# Substitutions in a minibinder against a YdhG-like protein

The target was a YdhG-like domain-containing protein from the Terrabacteria group.

Target sequence: MSTKQPAMSPSDQPVTEVLDRATGPRRAEADELLAMFGEVSGAPPVVWAGRIIGFGEYRYRYESGRTGLSPRLAFAPGSTKHTIYLPEHFAERWPDLLSQLGPHDASKVCLYLKRLTGVDRGVLRELLERTLAETPSTTS

Starting binder sequence: GPGNVFSKAEVEAMMDRMRVLRRIIKASGGKDLEAIDDVTDLYDTILMHHPEYSDELEAIMKM

Backbone model:
């Protein structure tokens, strides 16, 4: 009987297999994101959950006392867009940065970039630096 | 911490949206790339913040 692995955990899957989910011009863009996230974090890329490229690790604690593991920076290349994971409510917290970023959509925790064309790389780097500075707390 | 990003009601609504997207993907014969990316984003987002739903998320992806 095998022990079930945590669904959100780092793996040995080759990073290139995940990058290859980006198609056409997004493939080179995924390489650019890989380099930027690596530079900002100082950490090697690792595949999480089969589709997420994560950089660094942090532990968090649920209020129940259980702990979990997450990447500190993460993105997921896709065939129609790039998904970047940012802190909860980042768009409401940093509206000036988003107004300067270029074309994007946002949810509560995700930044979506259909292309990197027109995206200000300095603003994107700043968003990543702020994400690193806000290592999630162990409580809600 | 990631443990309370979405309420139970929000996660249920996200999973209902995933079920709709799965039906759209099937109706397209697997060709609606935006729906595929959208369902995958929801899967990953829920999993990252609420890993306790992993079994239910897998069941939706098998629809």
């Amino acid at each position: 009987m095998s022990t079930k692995q945590p669904a959100m955990s780092p793996s040995d899957q080759p990073v290139t297999e995940v990058l290859d989910r980006a198609t056409g011009p997004r493939r080179a863009e995924a390489d650019e994101l890989l380099a930027m996230f690596g530079e900002v974090s100082g950490a090697p890329p690792v595949v999480w959950a089969g589709r997420i490229i994560g950089f660094g690790e942090y532990r968090y604690r649920y209020e129940s006392g259980r702990t979990g593991l997450s990447p500190r920076l993460a993105f997921a290349p896709g065939s129609t867009k790039h998904t970047i994971y940012l802190p909860e409510h980042f768009a409401e917290r940093w509206p000036d940065l988003l107004s300067q970023l270029g074309p994007h959509d946002a949810s509560k925790v995700c930044l979506y970039l259909k292309r990197l064309t027109g995206v200000d790389r300095g603003v994107l780097r700043e968003l990543l630096e702020r994400t690193l500075a806000e290592t999630p707390s162990t409580t809600s | 911490g990631p443990g309370n990003v979405f309420s139970k009601a929000e996660v249920e609504a996200m999973m209902d949206r995933m079920r709709v997207l799965r039906r759209i993907i099937k109706a397209s014969g697997g060709k609606d790339l935006e729906a595929i990316d959208d369902v995958t984003d929801l899967y990953d987002t829920i999993l990252m913040h609420h890993p306790e739903y992993s079994d239910e998320l897998e069941a939706i992806m098998k629809m």

All structures and outcomes here were computed predictions, and none was confirmed by experiment.

## Round 1: D44→N

Against the target, the D44→N form was predicted to perform better than the starting design, which served as the first reference. In the binder's second helix, D44 had formed a salt bridge with target R51 and rested against I52. Asparagine gave up the bridge, kept I52, and both touched and hydrogen-bonded to target Y85. Nearby, binder D41 stopped packing against target T83.

An amide can donate hydrogen bonds as well as accept them, and it may have suited these uncharged neighbors better than a carboxylate did. This variant became the reference.

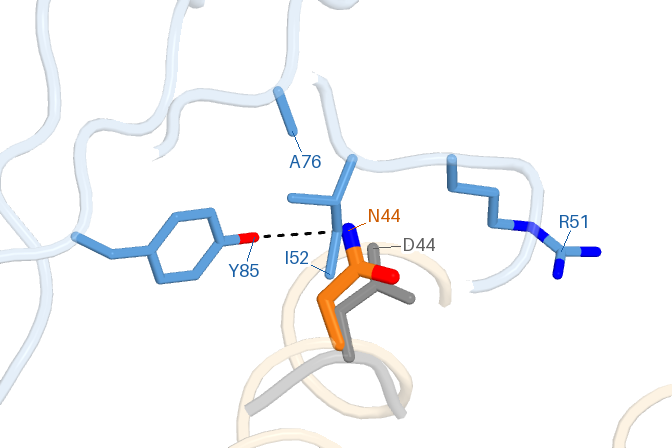
Binder D44→N with target R51, I52, A76 and Y85, showing the old side chain in gray, the new one in orange and the target's residues in blue. In every panel, a dashed line is a polar contact in that particular model; the description keeps to bonds found in a majority of the models.

## Round 2: V5→R + S54→M

When it came to V5→R + S54→M, modelled binding got worse. In the binder's N-terminal loop, arginine kept valine's contact with target E88 and its backbone hydrogen bond to K108, and added a salt bridge to E88. In the third helix, methionine settled against target A7, which serine had only grazed. However, binder E10 lost its salt bridge with target K108.

That loss may have outweighed the gains, though neither substitution could be blamed alone. The pair was dropped.

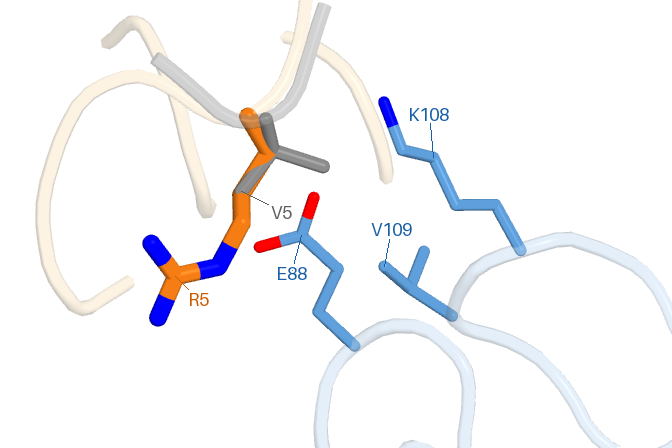
Binder V5→R with target E88, K108 and V109.

## Round 3: M61→L

The M61→L variant's predicted affinity seemed about the same as that of the reference. Methionine at this third-helix position had only brushed target R51, and the branched leucine did likewise. With so little contact, exchanging one hydrophobic side chain for another probably had little to alter. The reference kept M61.

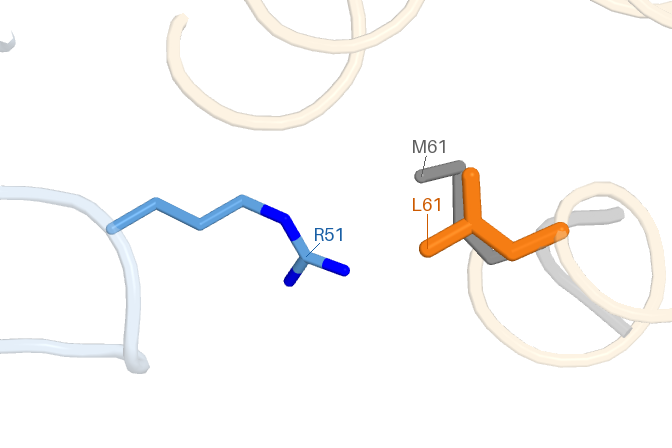
Binder M61→L with target R51.

## Round 4: M61→Q

The M61→Q form was computed to perform on a par with the reference. Glutamine also stayed at the fringe of target R51, and elsewhere binder E34 lost contact with target T80 at no evident cost. A polar and a hydrophobic replacement had now fared alike, suggesting that position 61 contributed little in this background. The substitution was not retained.

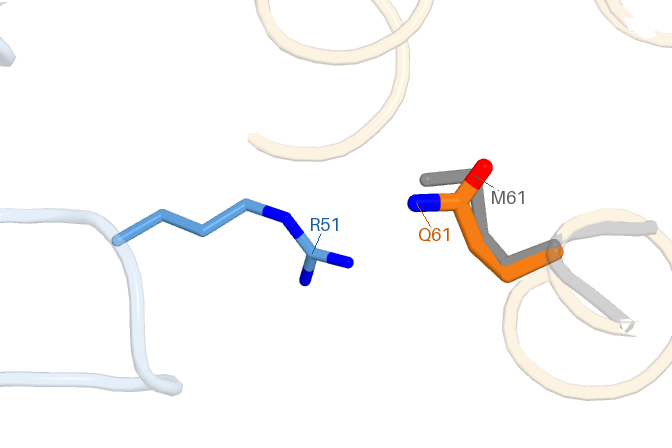
Binder M61→Q with target R51.

## Round 5: V5→Y + D37→Q

With V5→Y + D37→Q, predicted binding got far worse. In the binder's second helix, D37 had hydrogen-bonded to both the backbone and the side chains of target S79 and T80. Glutamine lay against target G78 and K81, but of those bonds it kept only the one to the S79 backbone. Tyrosine at binder position 5 scarcely reached target E88 and K108, and the backbone bond to K108 disappeared.

Binder D41 gained contact with target Y112, while binder T40 parted from target R51 and binder D55 lost its salt bridge with target K4. Either substitution could have driven the decline, and neither was kept.

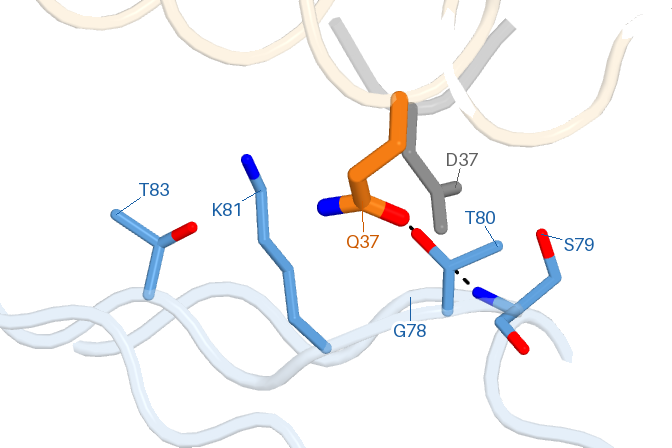
Binder D37→Q with target G78, S79, T80, K81 and T83.

## Round 6: S54→A

The S54→A variant's computed affinity appeared to match that of the reference. Both side chains made only glancing contact with target A7 from the third helix, so the serine hydroxyl was probably doing little at the interface. Binder D41 regained its packing against target T83 without a clear benefit. The reference was unchanged.

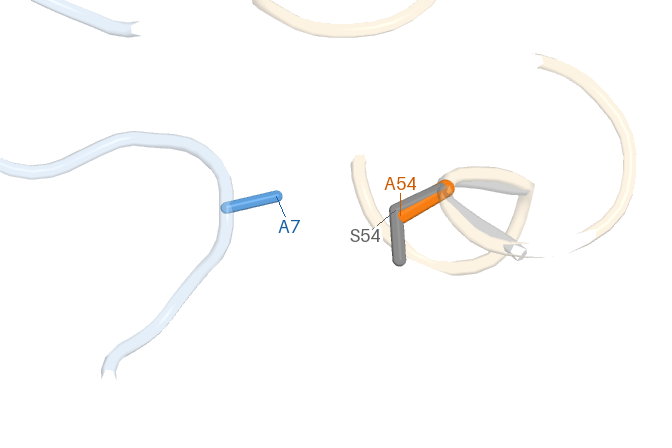
Binder S54→A with target A7.

## Round 7: D41→H

Against the target, the D41→H form was predicted to perform worse than the reference. From the second helix, D41 had made a salt bridge with target K81 and a hydrogen bond with T83. Histidine exchanged these for contacts with target C110 and Y112, including a hydrogen bond to the tyrosine. The larger, mostly neutral ring apparently could not make up for the carboxylate's lost partners, and D41 stayed.

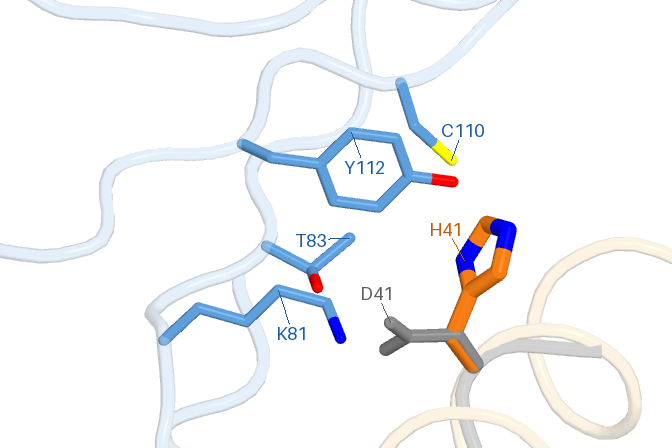
Binder D41→H with target K81, T83, C110 and Y112.

## Round 8: D41→L

As for D41→L, modelled binding got much worse. The variant could not be placed reliably on the target, so its contacts were unknown. Leucine branches much as aspartate does, but its side chain can neither pair with target K81 nor hydrogen-bond to T83. The outcome suggested that polarity mattered here more than outline. The reference stood.

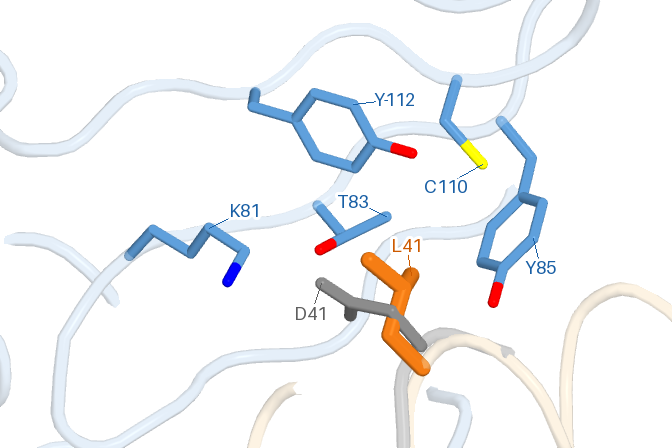
Binder D41→L with target K81, T83, Y85, C110 and Y112.

## Round 9: F6→D + D37→P

The predicted affinity of the F6→D + D37→P variant seemed far lower than that of the reference. No trustworthy arrangement of the complex emerged. In the reference, the binder's loop residue F6 had leaned on target K108, while binder D37 engaged the target loop from G78 to T80.

Aspartate at position 6 removed an aromatic surface. Proline at position 37 removed the hydrogen-bonding carboxylate and may also have distorted the second helix. Their effects could not be separated, and both were discarded.

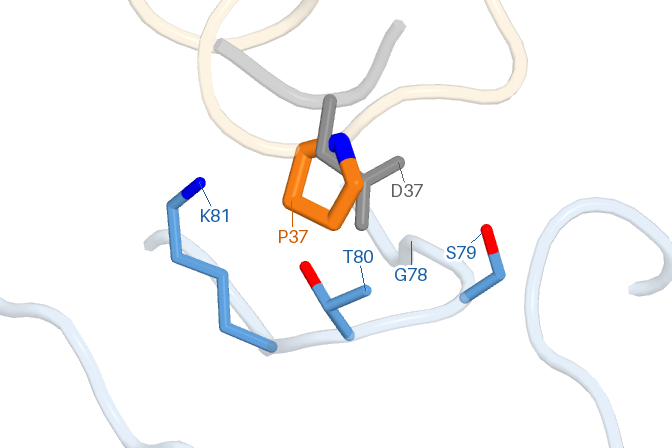
Binder D37→P, with the variant laid onto the earlier design's pose, beside target G78, S79, T80 and K81.

## Round 10: T40→E

The T40→E form was computed to perform far worse than the reference. Threonine in the second helix had lain against target R51. Although glutamate could in principle pair with that arginine, the variant's position on the target was too uncertain for contacts to explain the result. Perhaps the longer, charged side chain did not fit where a compact one had. T40 was retained.

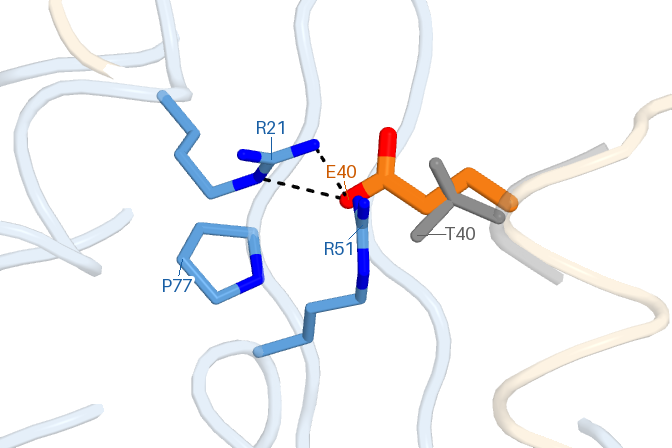
Binder T40→E with target R21, R51 and P77.

## Round 11: L47→I

When it came to L47→I, predicted binding got better. Leucine, late in the second helix, had touched target A7 and M8. Isoleucine held both contacts and also reached target A49.

The two side chains are isomers, with isoleucine branching closer to the backbone, so the gain probably came from a closer fit to this nonpolar patch. The variant, carrying N44 and I47, became the reference.

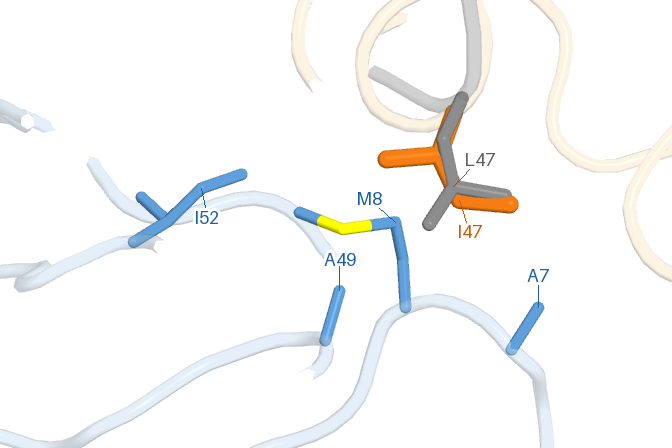
Binder L47→I with target A7, M8, A49 and I52.

## Round 12: D41→W

Compared with that of the new reference, the D41→W variant's modelled affinity appeared much lower. Aspartate had still been bonded to target K81 and T83, whereas the tryptophan variant yielded no dependable complex. The indole lacked the negative charge and may also have been too bulky for the site. It was not carried forward.

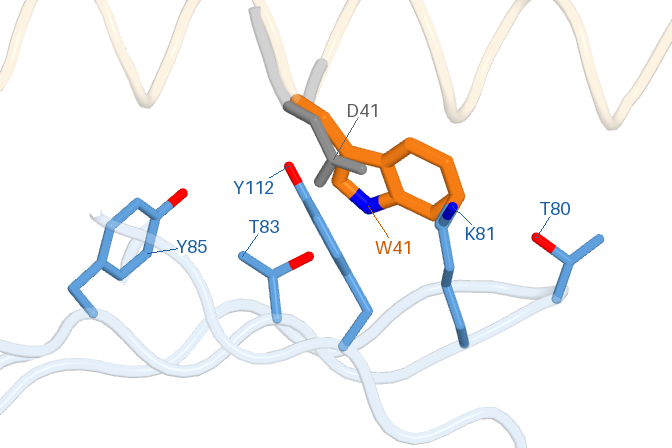
Binder D41→W with target T80, K81, T83, Y85 and Y112.

## Round 13: D41→L

The D41→L form, now in the I47 background, was predicted to perform far worse than the reference. This time its contacts could be read. Leucine rested against target Y112, with neither the K81 salt bridge nor the T83 hydrogen bond. Elsewhere, binder D37 gained packing and a hydrogen bond with target S79, and binder Y43 met target R51.

Those additions evidently did not compensate, which strengthened the inference that position 41 needed a small, polar, preferably acidic side chain. D41 remained.

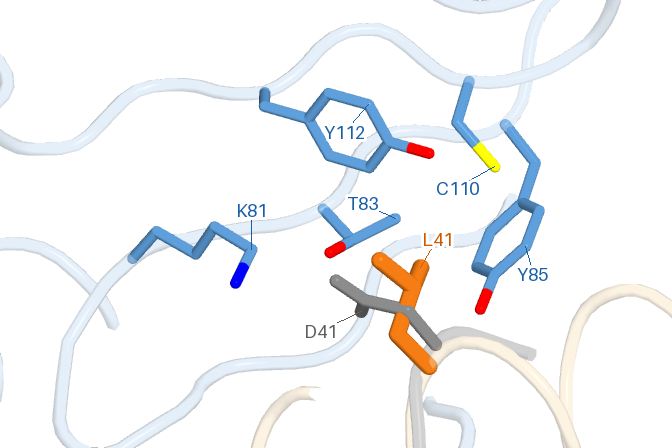
Binder D41→L beside target K81, T83, Y85, C110 and Y112.

## Round 14: D37→L

With D37→L, computed binding got far worse. Aspartate had touched target G78 and T80 and hydrogen-bonded to the backbone of S79 and T80 and to the T80 side chain. No reliable placement was found for the leucine variant.

A carboxylate is well suited to a loop's exposed amide and hydroxyl groups, which a hydrocarbon cannot satisfy. This single substitution suggested that losing D37 might also have accounted for much of the decline in rounds 5 and 9. The reference kept D37.

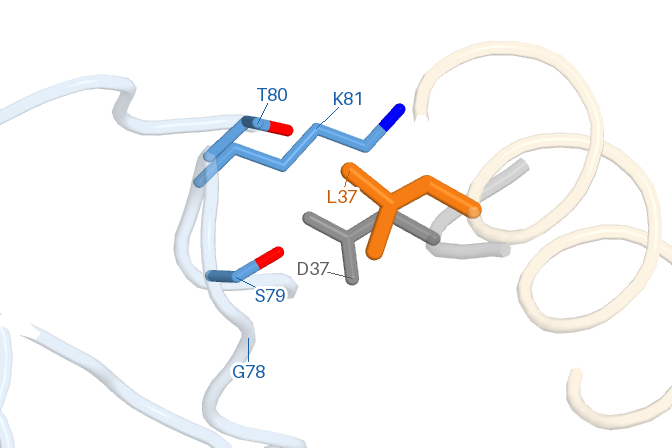
Binder D37→L with target G78, S79, T80 and K81.

## Round 15: Y43→F + M48→L

The Y43→F + M48→L variant's predicted affinity seemed higher than that of the reference. Both positions lay in the second helix. Tyrosine had only skimmed target A49 and R51, whereas phenylalanine, lacking the hydroxyl, lay against R51. Leucine kept methionine's contacts with target I52 and Y85 and added M8 and P71.

Binder L33 and M61 also gained contact with target S79 and R51, respectively. Binder E10 lost its salt bridge with target K108, and binder D37 its packing against target T80. Fuller nonpolar packing plausibly explained the gain, though neither substitution was tested alone. Both entered the reference.

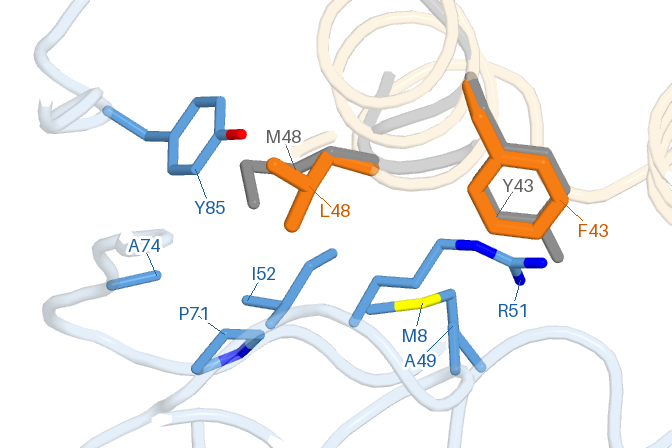
Binder Y43→F + M48→L with target M8, A49, R51, I52, P71, A74 and Y85.

## Round 16: G3→H

Against the target, the G3→H form was predicted to perform on a par with the reference. Glycine in the N-terminal loop had made no lasting contact. Histidine lay against target Y60 and Y62 and hydrogen-bonded to the backbone of R61. Meanwhile, the hydrogen bonds from binder G1 to target S70 and from binder N4 to target E63 were lost. The loop seemed to have traded one set of contacts for another of similar worth, and G3 was kept.

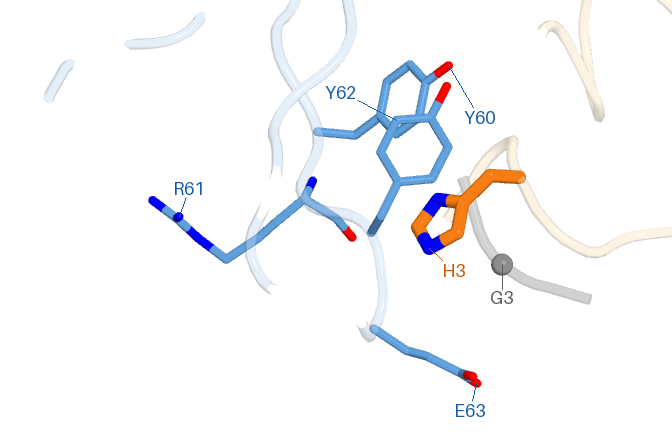
Binder G3→H with target Y60, R61, Y62 and E63.

## The final design and the target's preferences

The best design was the reference from round 15, which carried Y43→F + D44→N + L47→I + M48→L. It ranked far above the starting design, and its interface was predicted with confidence.

Final binder sequence: GPGNVFSKAEVEAMMDRMRVLRRIIKASGGKDLEAIDDVTDLFNTIILHHPEYSDELEAIMKM

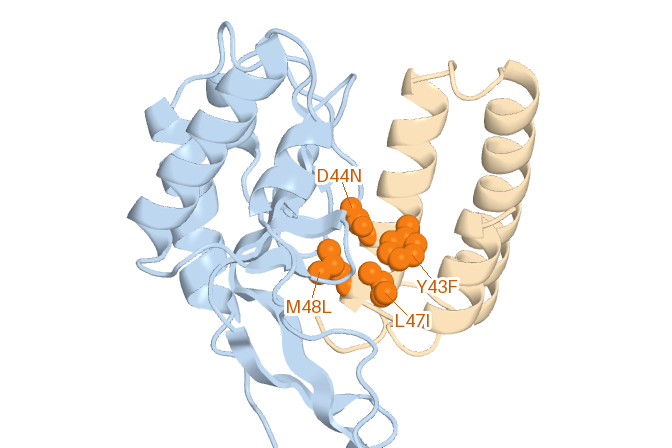
The whole final complex, with the target in pale blue, the binder in pale orange and the side chains that differ from the start as orange spheres.

The predictions favored an interface carried by the binder's second helix, with compact polar side chains along its earlier part. They preferred aspartate at position 37, hydrogen-bonded to target S79 and T80, and threonine over glutamate at 40, against target R51. At 41, aspartate outranked histidine and far outranked leucine and tryptophan. In the final complex it hydrogen-bonded to target T83, while the salt bridge with target K81 came from binder D38, which was never varied.

Farther along the helix, the predictions favored uncharged side chains: asparagine at 44 to hydrogen-bond with target Y85, isoleucine at 47 against target M8 and A49, and, as a pair, phenylalanine at 43 against target R51 and leucine at 48 among target M8, I52, P71 and Y85.

The single substitutions tried at binder positions 3, 54 and 61 made little difference, and positions 5 and 6 were changed only in pairs, all of which ranked lower. Above all, the predictions favored leaving D37, T40 and D41 in place and avoiding larger or hydrophobic replacements there, even when these brought new contacts.